# Fitting a minibinder to the loops of a methylase

A tryptophan, the largest of the amino acids, sits in a loop of a putative adenine-specific methylase. It belongs to a site that mixes aromatic rings, an isoleucine and acidic side chains, and that site is the target of an 87-residue minibinder. All structures and binding outcomes here are computed by a model, not measured.

Target sequence: MSVHFSSKTDNWYTPQYIIDDVCEAYGLGWFELDACASKENAKADIFYTKEDNGLTKNWSAYDSVWCNPPYGREIGKWIKKAYEESLKGAWVCMLIPSRTDTKWWHDYVMKGDITFIKGRIKFGGSKNSAPFPSALVVFDKNKMENN

Starting binder: MKKLKRGKMNPFSIKFLKNFFEKFQEIKEKFENKDDKAQKILEELVKEYKKFKKEMLEIFRNGTEEEKEEAKKKAIELMEKAIKLAQ

Computed backbone of the complex, before any changes:
Amino acid sequence: MSVHFSSKTDNWYTPQYIIDDVCEAYGLGWFELDACASKENAKADIFYTKEDNGLTKNWSAYDSVWCNPPYGREIGKWIKKAYEESLKGAWVCMLIPSRTDTKWWHDYVMKGDITFIKGRIKFGGSKNSAPFPSALVVFDKNKMENN
Amino acid sequence: MKKLKRGKMNPFSIKFLKNFFEKFQEIKEKFENKDDKAQKILEELVKEYKKFKKEMLEIFRNGTEEEKEEAKKKAIELMEKAIKLAQ
Repeated sequence: MSVHFSSKTDNWYTPQYIIDDVCEAYGLGWFELDACASKENAKADIFYTKEDNGLTKNWSAYDSVWCNPPYGREIGKWIKKAYEESLKGAWVCMLIPSRTDTKWWHDYVMKGDITFIKGRIKFGGSKNSAPFPSALVVFDKNKMENN
Repeated sequence: MKKLKRGKMNPFSIKFLKNFFEKFQEIKEKFENKDDKAQKILEELVKEYKKFKKEMLEIFRNGTEEEKEEAKKKAIELMEKAIKLAQ
């Protein structure tokens, strides 16, 4: 089981209905950028692959950004990146595990608009529902309360 | 001197859009440290750019070949304007 969380090429392909639900809830027509994708699963016409490394890119060139990051050791870097890009004007929605006990949850996720997903997601490319609960977080500079 | 020869056939493509959006953002960030008059000019340029970015994405998804060619021409003109303002 550790392979599912720590070392595999966690291609937890986002089901399309999650994208559709977020777009409807927030009044988006589409996402302009998928910051962490493969060609087979990208949720925007413009995307960065693993080889591109979205952590090194300027997401604030885009008005709406989807990010389903790798769920391993580096997830905190991706969450910090998304938060920082949102301060520069990007609207960023991430799909992440609900690990409310982590430092990155308290340092960054708590500053965003959090939606907890009921049930376990059946990600594309997997036979079974994920072995972890999931949340959406939206980082939007114009709605984040600094108090 | 190169006039977008980097793009080769330079079609209205994902790569073209990506390069255009990212380059414009780089120019905008360089320009933000300039004086107040420059900031006003930048604000007008950014407004034009944001409206055009939405049009480019719509044209990419649903546009005709004629619309795509016109959008490419407008993108080049806007980038040349931005570069000139940034010196």

On binder helix 1, Ile14, Lys18 and Phe21 gather around the target's Ile46, while Glu22 hydrogen-bonds to its Tyr48 and Tyr62. On helix 2, Leu57 and Arg61 lie against the tryptophan, Trp30, and basic side chains pair with the target's Glu32, Asp45 and Asp63. Each trial alters the incumbent, the best design so far.

## 1. What does L4K/K51A/K54D do?

Prediction: It is expected to reduce affinity. Binder Leu4, in a loop, and Lys51, on helix 2, make no lasting contact, and Lys54 only grazes the target's Asp63. An aspartate there might repel that acid, but the variant has no reliable placement to show it.

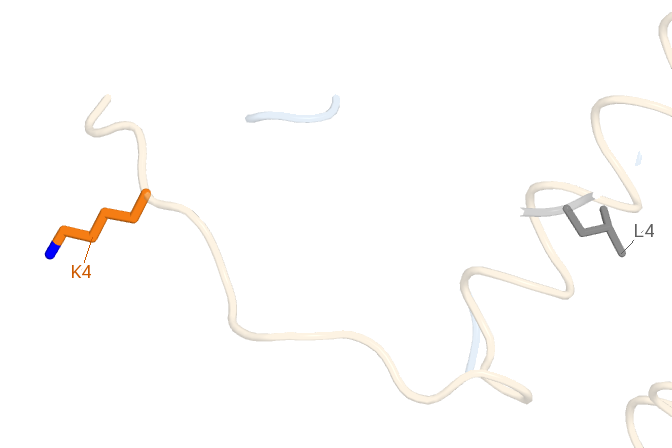
L4K overlaid on the earlier pose, old side chain gray and new orange, with no target residue (blue in other close-ups) near enough to draw. Throughout, dashed lines are the polar contacts of just the one model drawn; some don't hold up in repeat predictions, and the text doesn't count them.

## 2. How does E22K/E29L/K53R fare?

Prediction: It comes out behind in the prediction, and its docking is uncertain. Binder Glu22 hydrogen-bonds to the target's tyrosines, Glu29 does so to its Asn58, and Lys53 pairs with its Glu32 and Asp63. Reversing a charge, removing another and enlarging a third plausibly upsets this polar network.

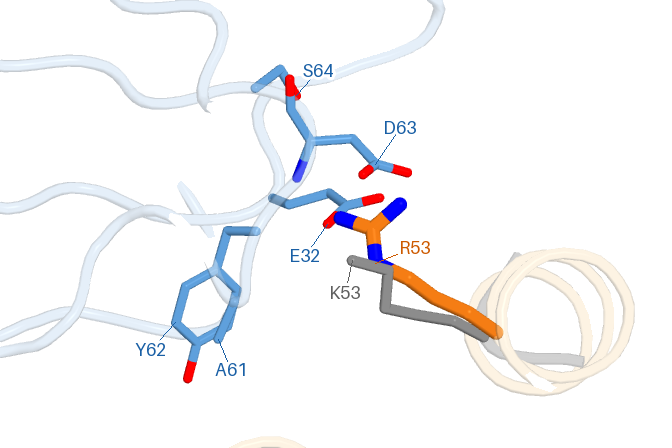
K53R on the earlier pose, near target Glu32, Ala61 and Asp63.

## 3. Does M1Q matter?

Prediction: The change is predicted to weaken binding. The binder's first residue lies in a loop without any persistent hold on the target, so the contacts explain neither the loss nor the variant's uncertain placement.

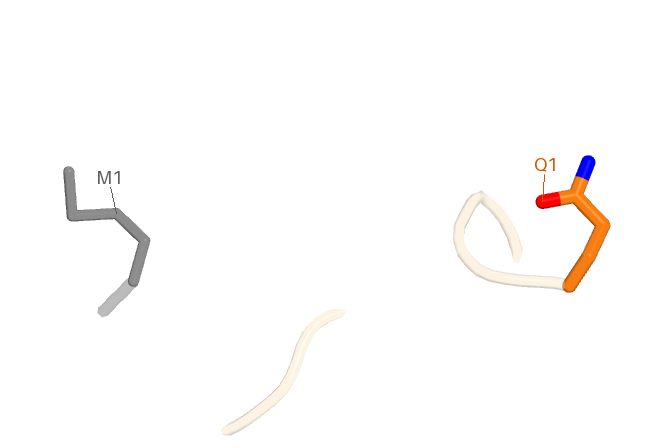
M1Q on the earlier pose, with no target residue close enough to show.

## 4. What about E22M/Q25N/R61L?

Prediction: This is expected to be a weaker binder, with no clear bound arrangement. Methionine is a poor substitute for Glu22 as a hydrogen-bond acceptor, and asparagine shortens Gln25's reach toward target Ser60. Leucine cannot keep Arg61's salt bridge to target Asp45. Any of these could contribute.

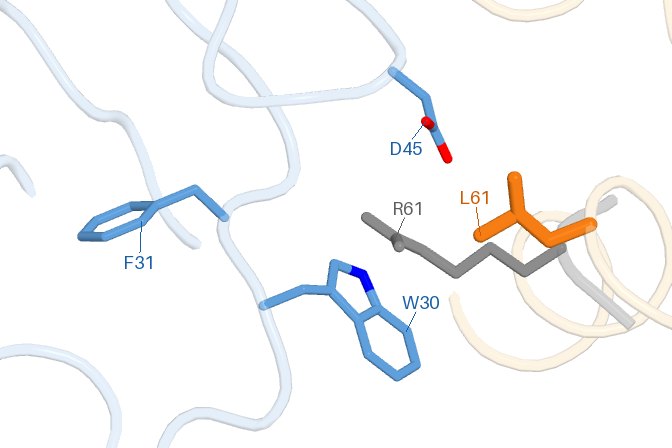
R61L on the earlier pose, beside target Trp30, Phe31 and Asp45.

## 5. Where does I14A/K18Q/F52I land?

Prediction: It comes out ahead in the prediction and becomes the incumbent. Binder Ile14 rested on the target's Asp45 and Ile46, which alanine only brushes. Gln18 keeps lysine's contact with Ile46 but leaves Tyr48. Position 52, on helix 2, stays out of the interface, and Glu29 loses its hydrogen bond to target Asn58.

The contacts thin out, so they do not explain the gain. Smaller side chains may let the helices settle more comfortably.

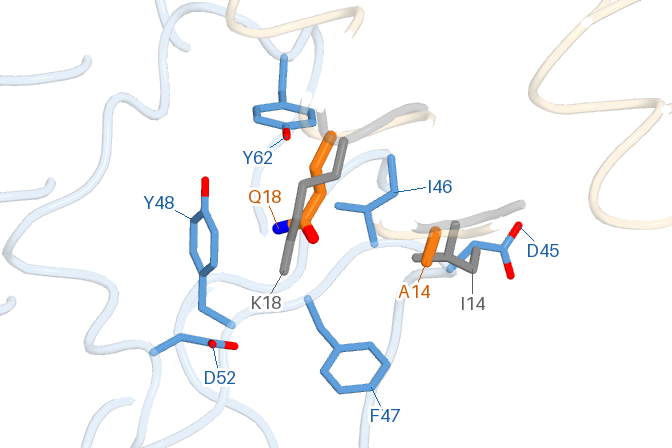
K18Q and I14A with target Asp45, Ile46, Tyr48 and Tyr62.

## 6. What happens with E22W?

Prediction: Affinity is expected to fall sharply. Binder Glu22 offers a carboxylate to the target's Tyr48 and Tyr62, a natural partner for tyrosine hydroxyls. Bulky tryptophan cannot accept those hydrogen bonds, which probably explains why no convincing complex emerges.

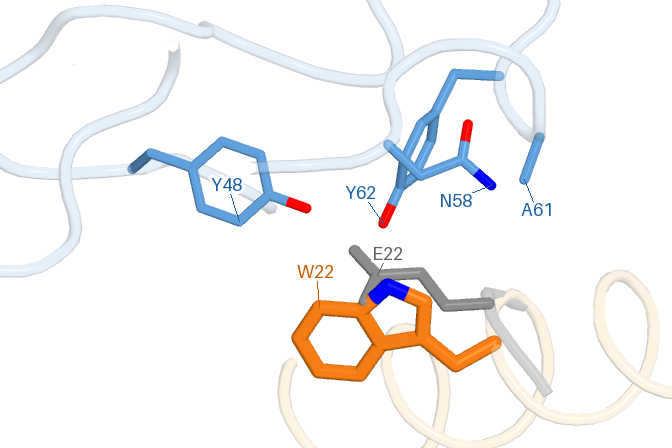
E22W among target Tyr48, Asn58, Ala61 and Tyr62.

## 7. How does E22D/K53L/F60L compare?

Prediction: It falls far behind in the prediction, without a settled pose. Aspartate keeps Glu22's charge but has less reach. Leucine cannot form Lys53's salt bridges, and at binder position 60 it replaces a ring that rested on target Asp45. The polar losses seem likely causes, though neither is isolated.

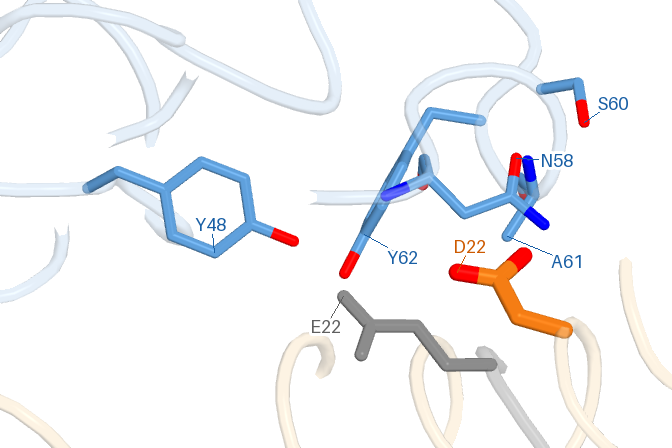
E22D on the earlier pose, near target Tyr48 and Tyr62.

## 8. What follows from L17M/F21W/F60L?

Prediction: These changes are predicted to weaken binding greatly. On helix 1, Leu17 skims the target's Ile46, while Phe21 sits against its Ile46 and Tyr62. Tryptophan may be too large for that spot, but the new geometry is unresolved and Phe60 is replaced as well.

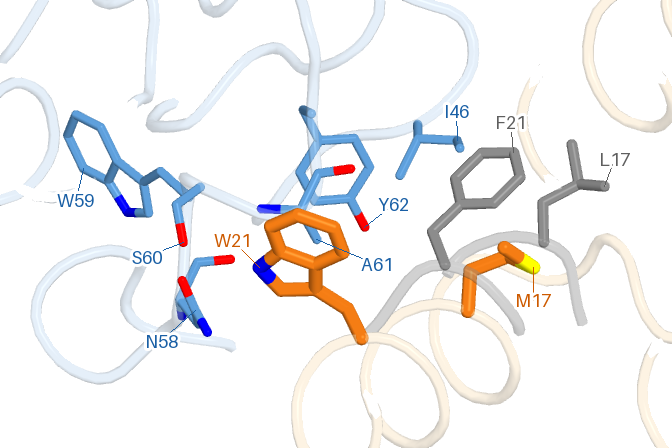
F21W and L17M on the earlier pose, with target Ile46, Ala61 and Tyr62.

## 9. What is the effect of A14E/E29L/Y49H?

Prediction: A weaker binder is expected. Binder Ala14, Glu29 and Tyr49 touch the target only lightly, near its Asp45, Asn58 and Ala61 respectively. Glutamate at 14 would put like charges side by side, a possible penalty that the doubtful docking cannot confirm.

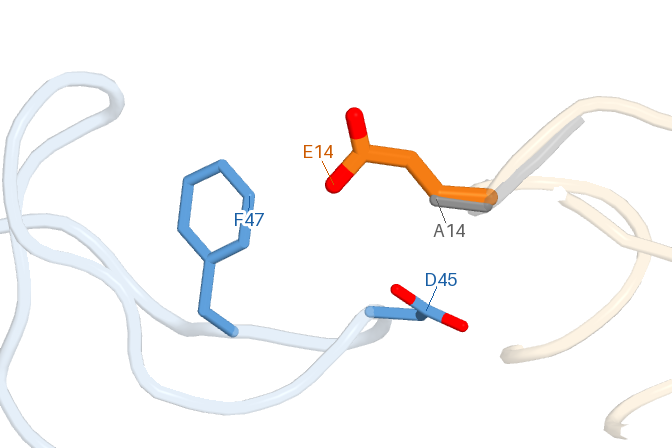
A14E beside target Asp45 and Phe47.

## 10. How does L17F/K53R/F60W turn out?

Prediction: It is expected to reduce affinity substantially, and no dependable pose appears. Every changed side chain grows, where the originals met the target's Ile46, its Glu32 and Asp63, and its Asp45. Arginine preserves the charge, so crowding or altered salt-bridge geometry is a reasonable guess.

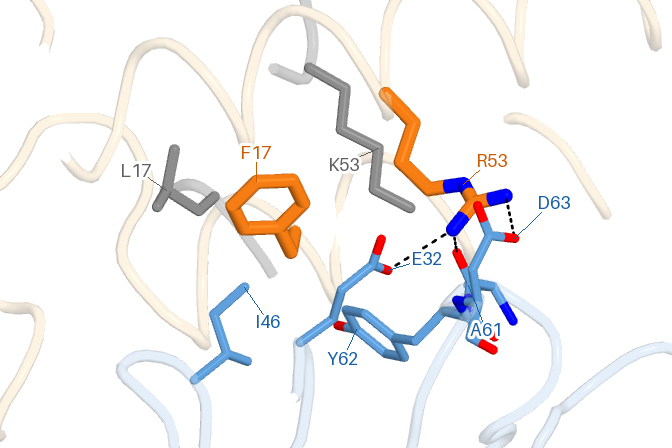
K53R and L17F with target Glu32, Ile46 and Asp63.

## 11. And E22Q/E29D/F60R?

Prediction: This variant comes out far behind in the prediction. Glutamine removes the charge facing the target's tyrosines, and aspartate shortens a side chain that hardly reached its Asn58. Arginine in place of Phe60 could in principle pair with target Asp45, but no trustworthy complex supports that.

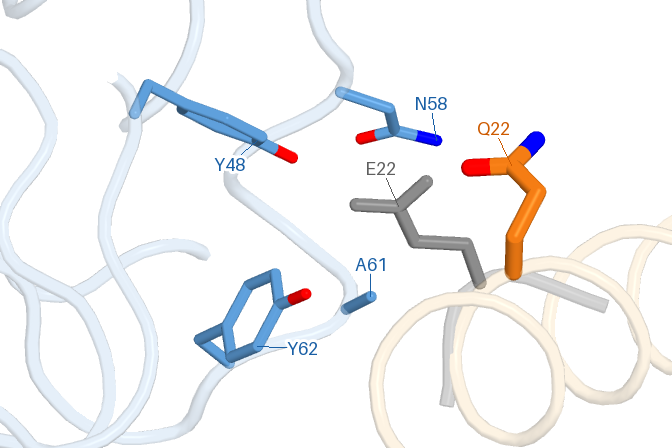
E22Q on the earlier pose, near target Tyr48, Asn58 and Tyr62.

## 12. What does L17K/Q25S/L57I bring?

Prediction: It is expected to be a much weaker binder, of uncertain orientation. Lysine puts a charge near the target's nonpolar Ile46, and serine may fall short of its Ala61, which Gln25 touches. Isoleucine branches closer to the backbone than Leu57 and may fit less well against target Trp30 and Glu32.

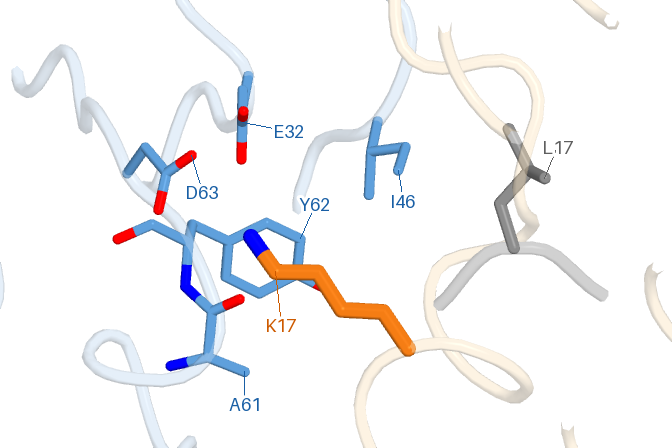
L17K on the earlier pose, with target Glu32, Ile46 and Tyr62.

## 13. Where does L57F/F60N/R61K leave things?

Prediction: The set is predicted to weaken binding. This stretch of helix 2 covers the target's Trp30, Glu32 and Asp45. Position 57 gains a ring, 60 loses one, and 61 gives up arginine's flat guanidinium group. The packing may suffer overall, although the new contacts cannot be read reliably.

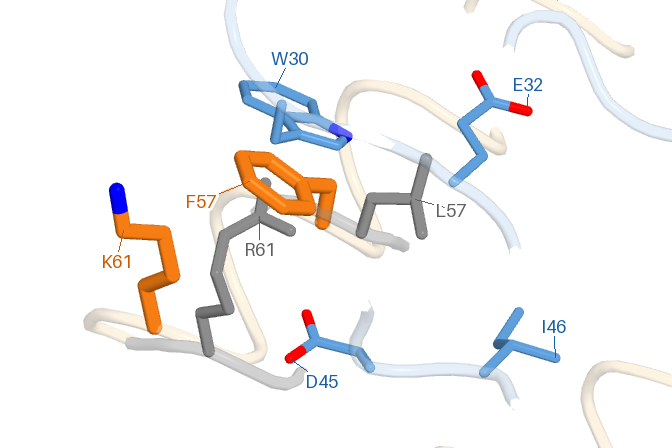
L57F and R61K on the earlier pose, by target Trp30, Glu32 and Asp45.

## 14. What does Q25H do?

Prediction: It is expected to enhance affinity, and the variant takes over as incumbent. By this stage, Gln25 on helix 1 merely leans on the target's Ala61. Histidine lies against Ser60 and Ala61, in a short target helix, and hydrogen-bonds to Asn58 and Ser60. As the only change, it earns the credit, probably because its ring combines a rigid packing surface with polar nitrogens.

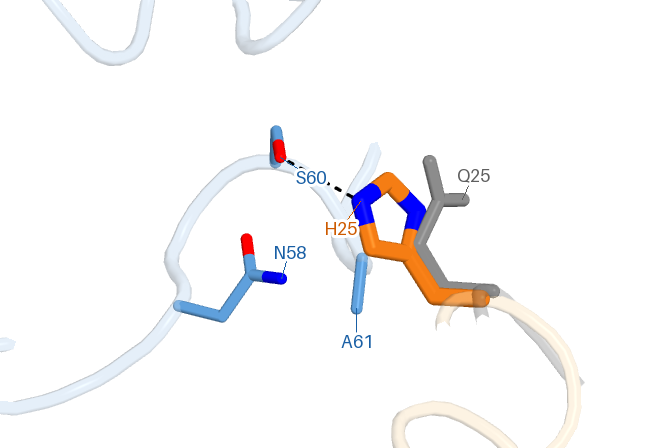
Q25H with target Asn58, Ser60 and Ala61.

## 15. How does Q18I fare?

Prediction: Binding is predicted to weaken markedly. Binder Gln18 rests on target Ile46, so a nonpolar replacement looks compatible, yet the complex becomes ill-defined. Isoleucine's early branching may not suit a place filled by a flexible, polar-tipped chain.

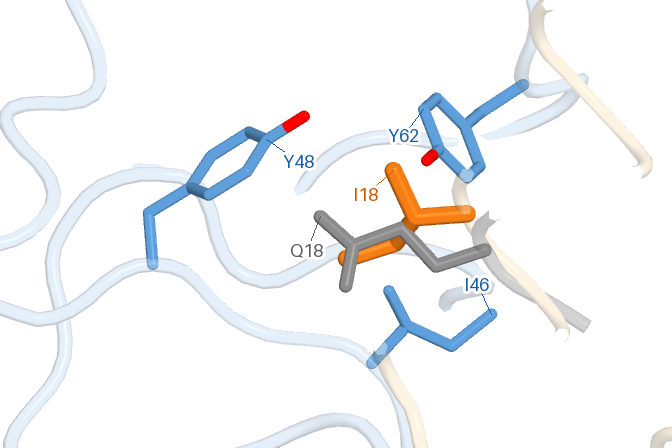
Q18I near target Ile46, Tyr48 and Tyr62.

## 16. What about Q18Y?

Prediction: It finishes far behind in the prediction, with no firm placement. An aromatic ring also fails to stand in for glutamine against target Ile46. Together with trial 15, this suggests that binder position 18 needs a slender, flexible side chain.

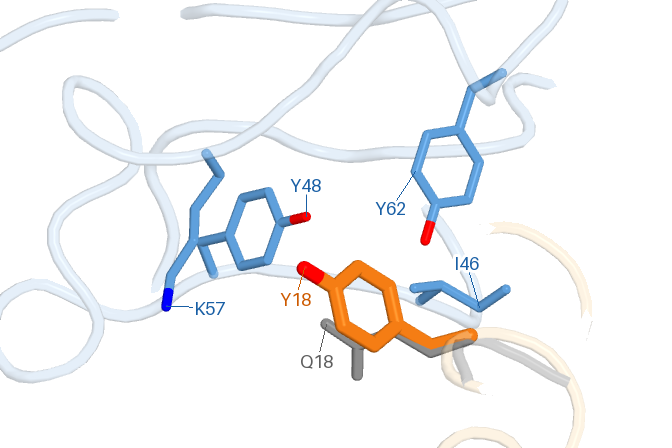
Q18Y on the earlier pose, with target Ile46, Tyr48, Lys57 and Tyr62.

## 17. What comes of A14F/E22Y/L57I?

Prediction: A large reduction in affinity is expected. The binder gains bulk near target Asp45 and Ile46, loses Glu22's carboxylate and changes shape opposite target Trp30. The binding mode is unclear, but trial 6 makes the ring at 22 a suspect.

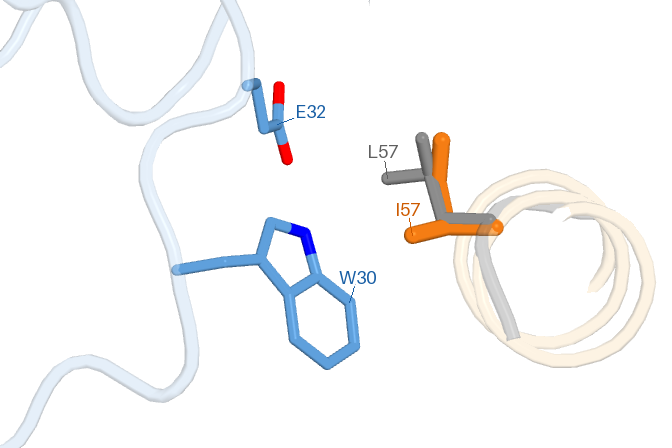
L57I on the earlier pose, beside target Trp30 and Glu32.

## 18. How does F21L/L57Y/R61Y compare?

Prediction: It is predicted to strengthen binding greatly and becomes the incumbent. Binder Leu21 stays on the target's Tyr62 but gives up Ile46, against which Leu17 now settles. Tyr57 keeps leucine's contacts with target Trp30 and Glu32 and adds a hydrogen bond to Glu32. Tyr61 leaves Trp30 but remains against target Asp45, with a hydrogen bond replacing arginine's salt bridge.

Binder Phe60 comes off Asp45, while Met9, in a binder loop, meets that acid and hydrogen-bonds to it through the backbone. Tyrosine plausibly suits this patch by offering both a ring for packing and a hydroxyl for carboxylates, though no single change can be credited.

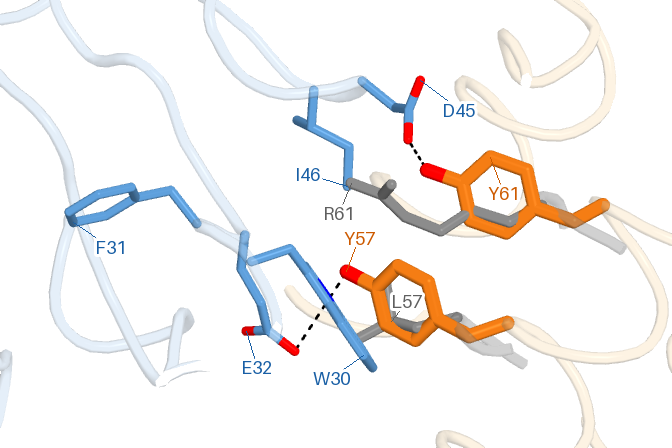
L57Y and R61Y with target Trp30, Glu32, Asp45 and Ile46.

## The resulting design

The best design carries I14A/K18Q/F52I, Q25H and F21L/L57Y/R61Y. It is expected to be a far stronger binder than the start, and its interface is modelled with confidence.

Final binder: MKKLKRGKMNPFSAKFLQNFLEKFHEIKEKFENKDDKAQKILEELVKEYKKIKKEMYEIFYNGTEEEKEEAKKKAIELMEKAIKLAQ

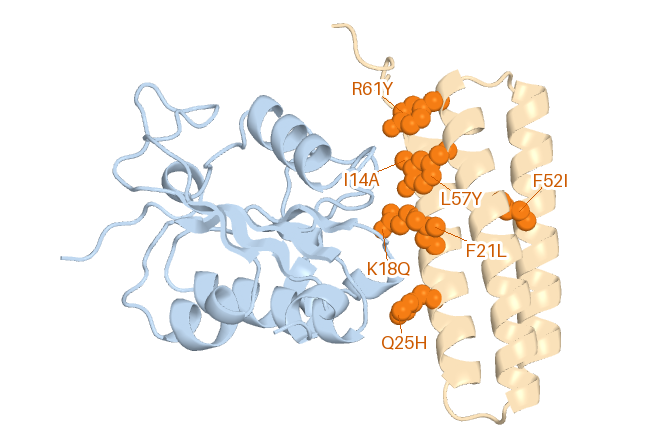
The final complex, with the target pale blue, the binder pale orange and side chains that differ from the start as orange spheres.

## What this target wants

On binder helix 1, the predictions favor glutamate at 22 to hydrogen-bond with the target's Tyr48 and Tyr62. Every variant replacing it falls behind, although only tryptophan is tested alone. They also favor histidine at 25 against target Ser60 and Ala61, and glutamine at 18 against Ile46. Leucines at 17 and 21 supply moderately sized nonpolar surfaces for Ile46 and Tyr62.

On helix 2, the favored design keeps Lys53 paired with the target's Glu32 and Asp63. It sets Tyr57 against Trp30 and Glu32, and Tyr61 against Asp45, which the binder's Met9 also holds.

The clearest things to avoid are isoleucine or tyrosine at 18 and tryptophan at 22. Combined changes also caution, less decisively, against replacing Lys53 or Phe60 and against shortening residue 25. Overall, the predictions favor side chains that can pack and hydrogen-bond at once over added hydrophobic bulk alone.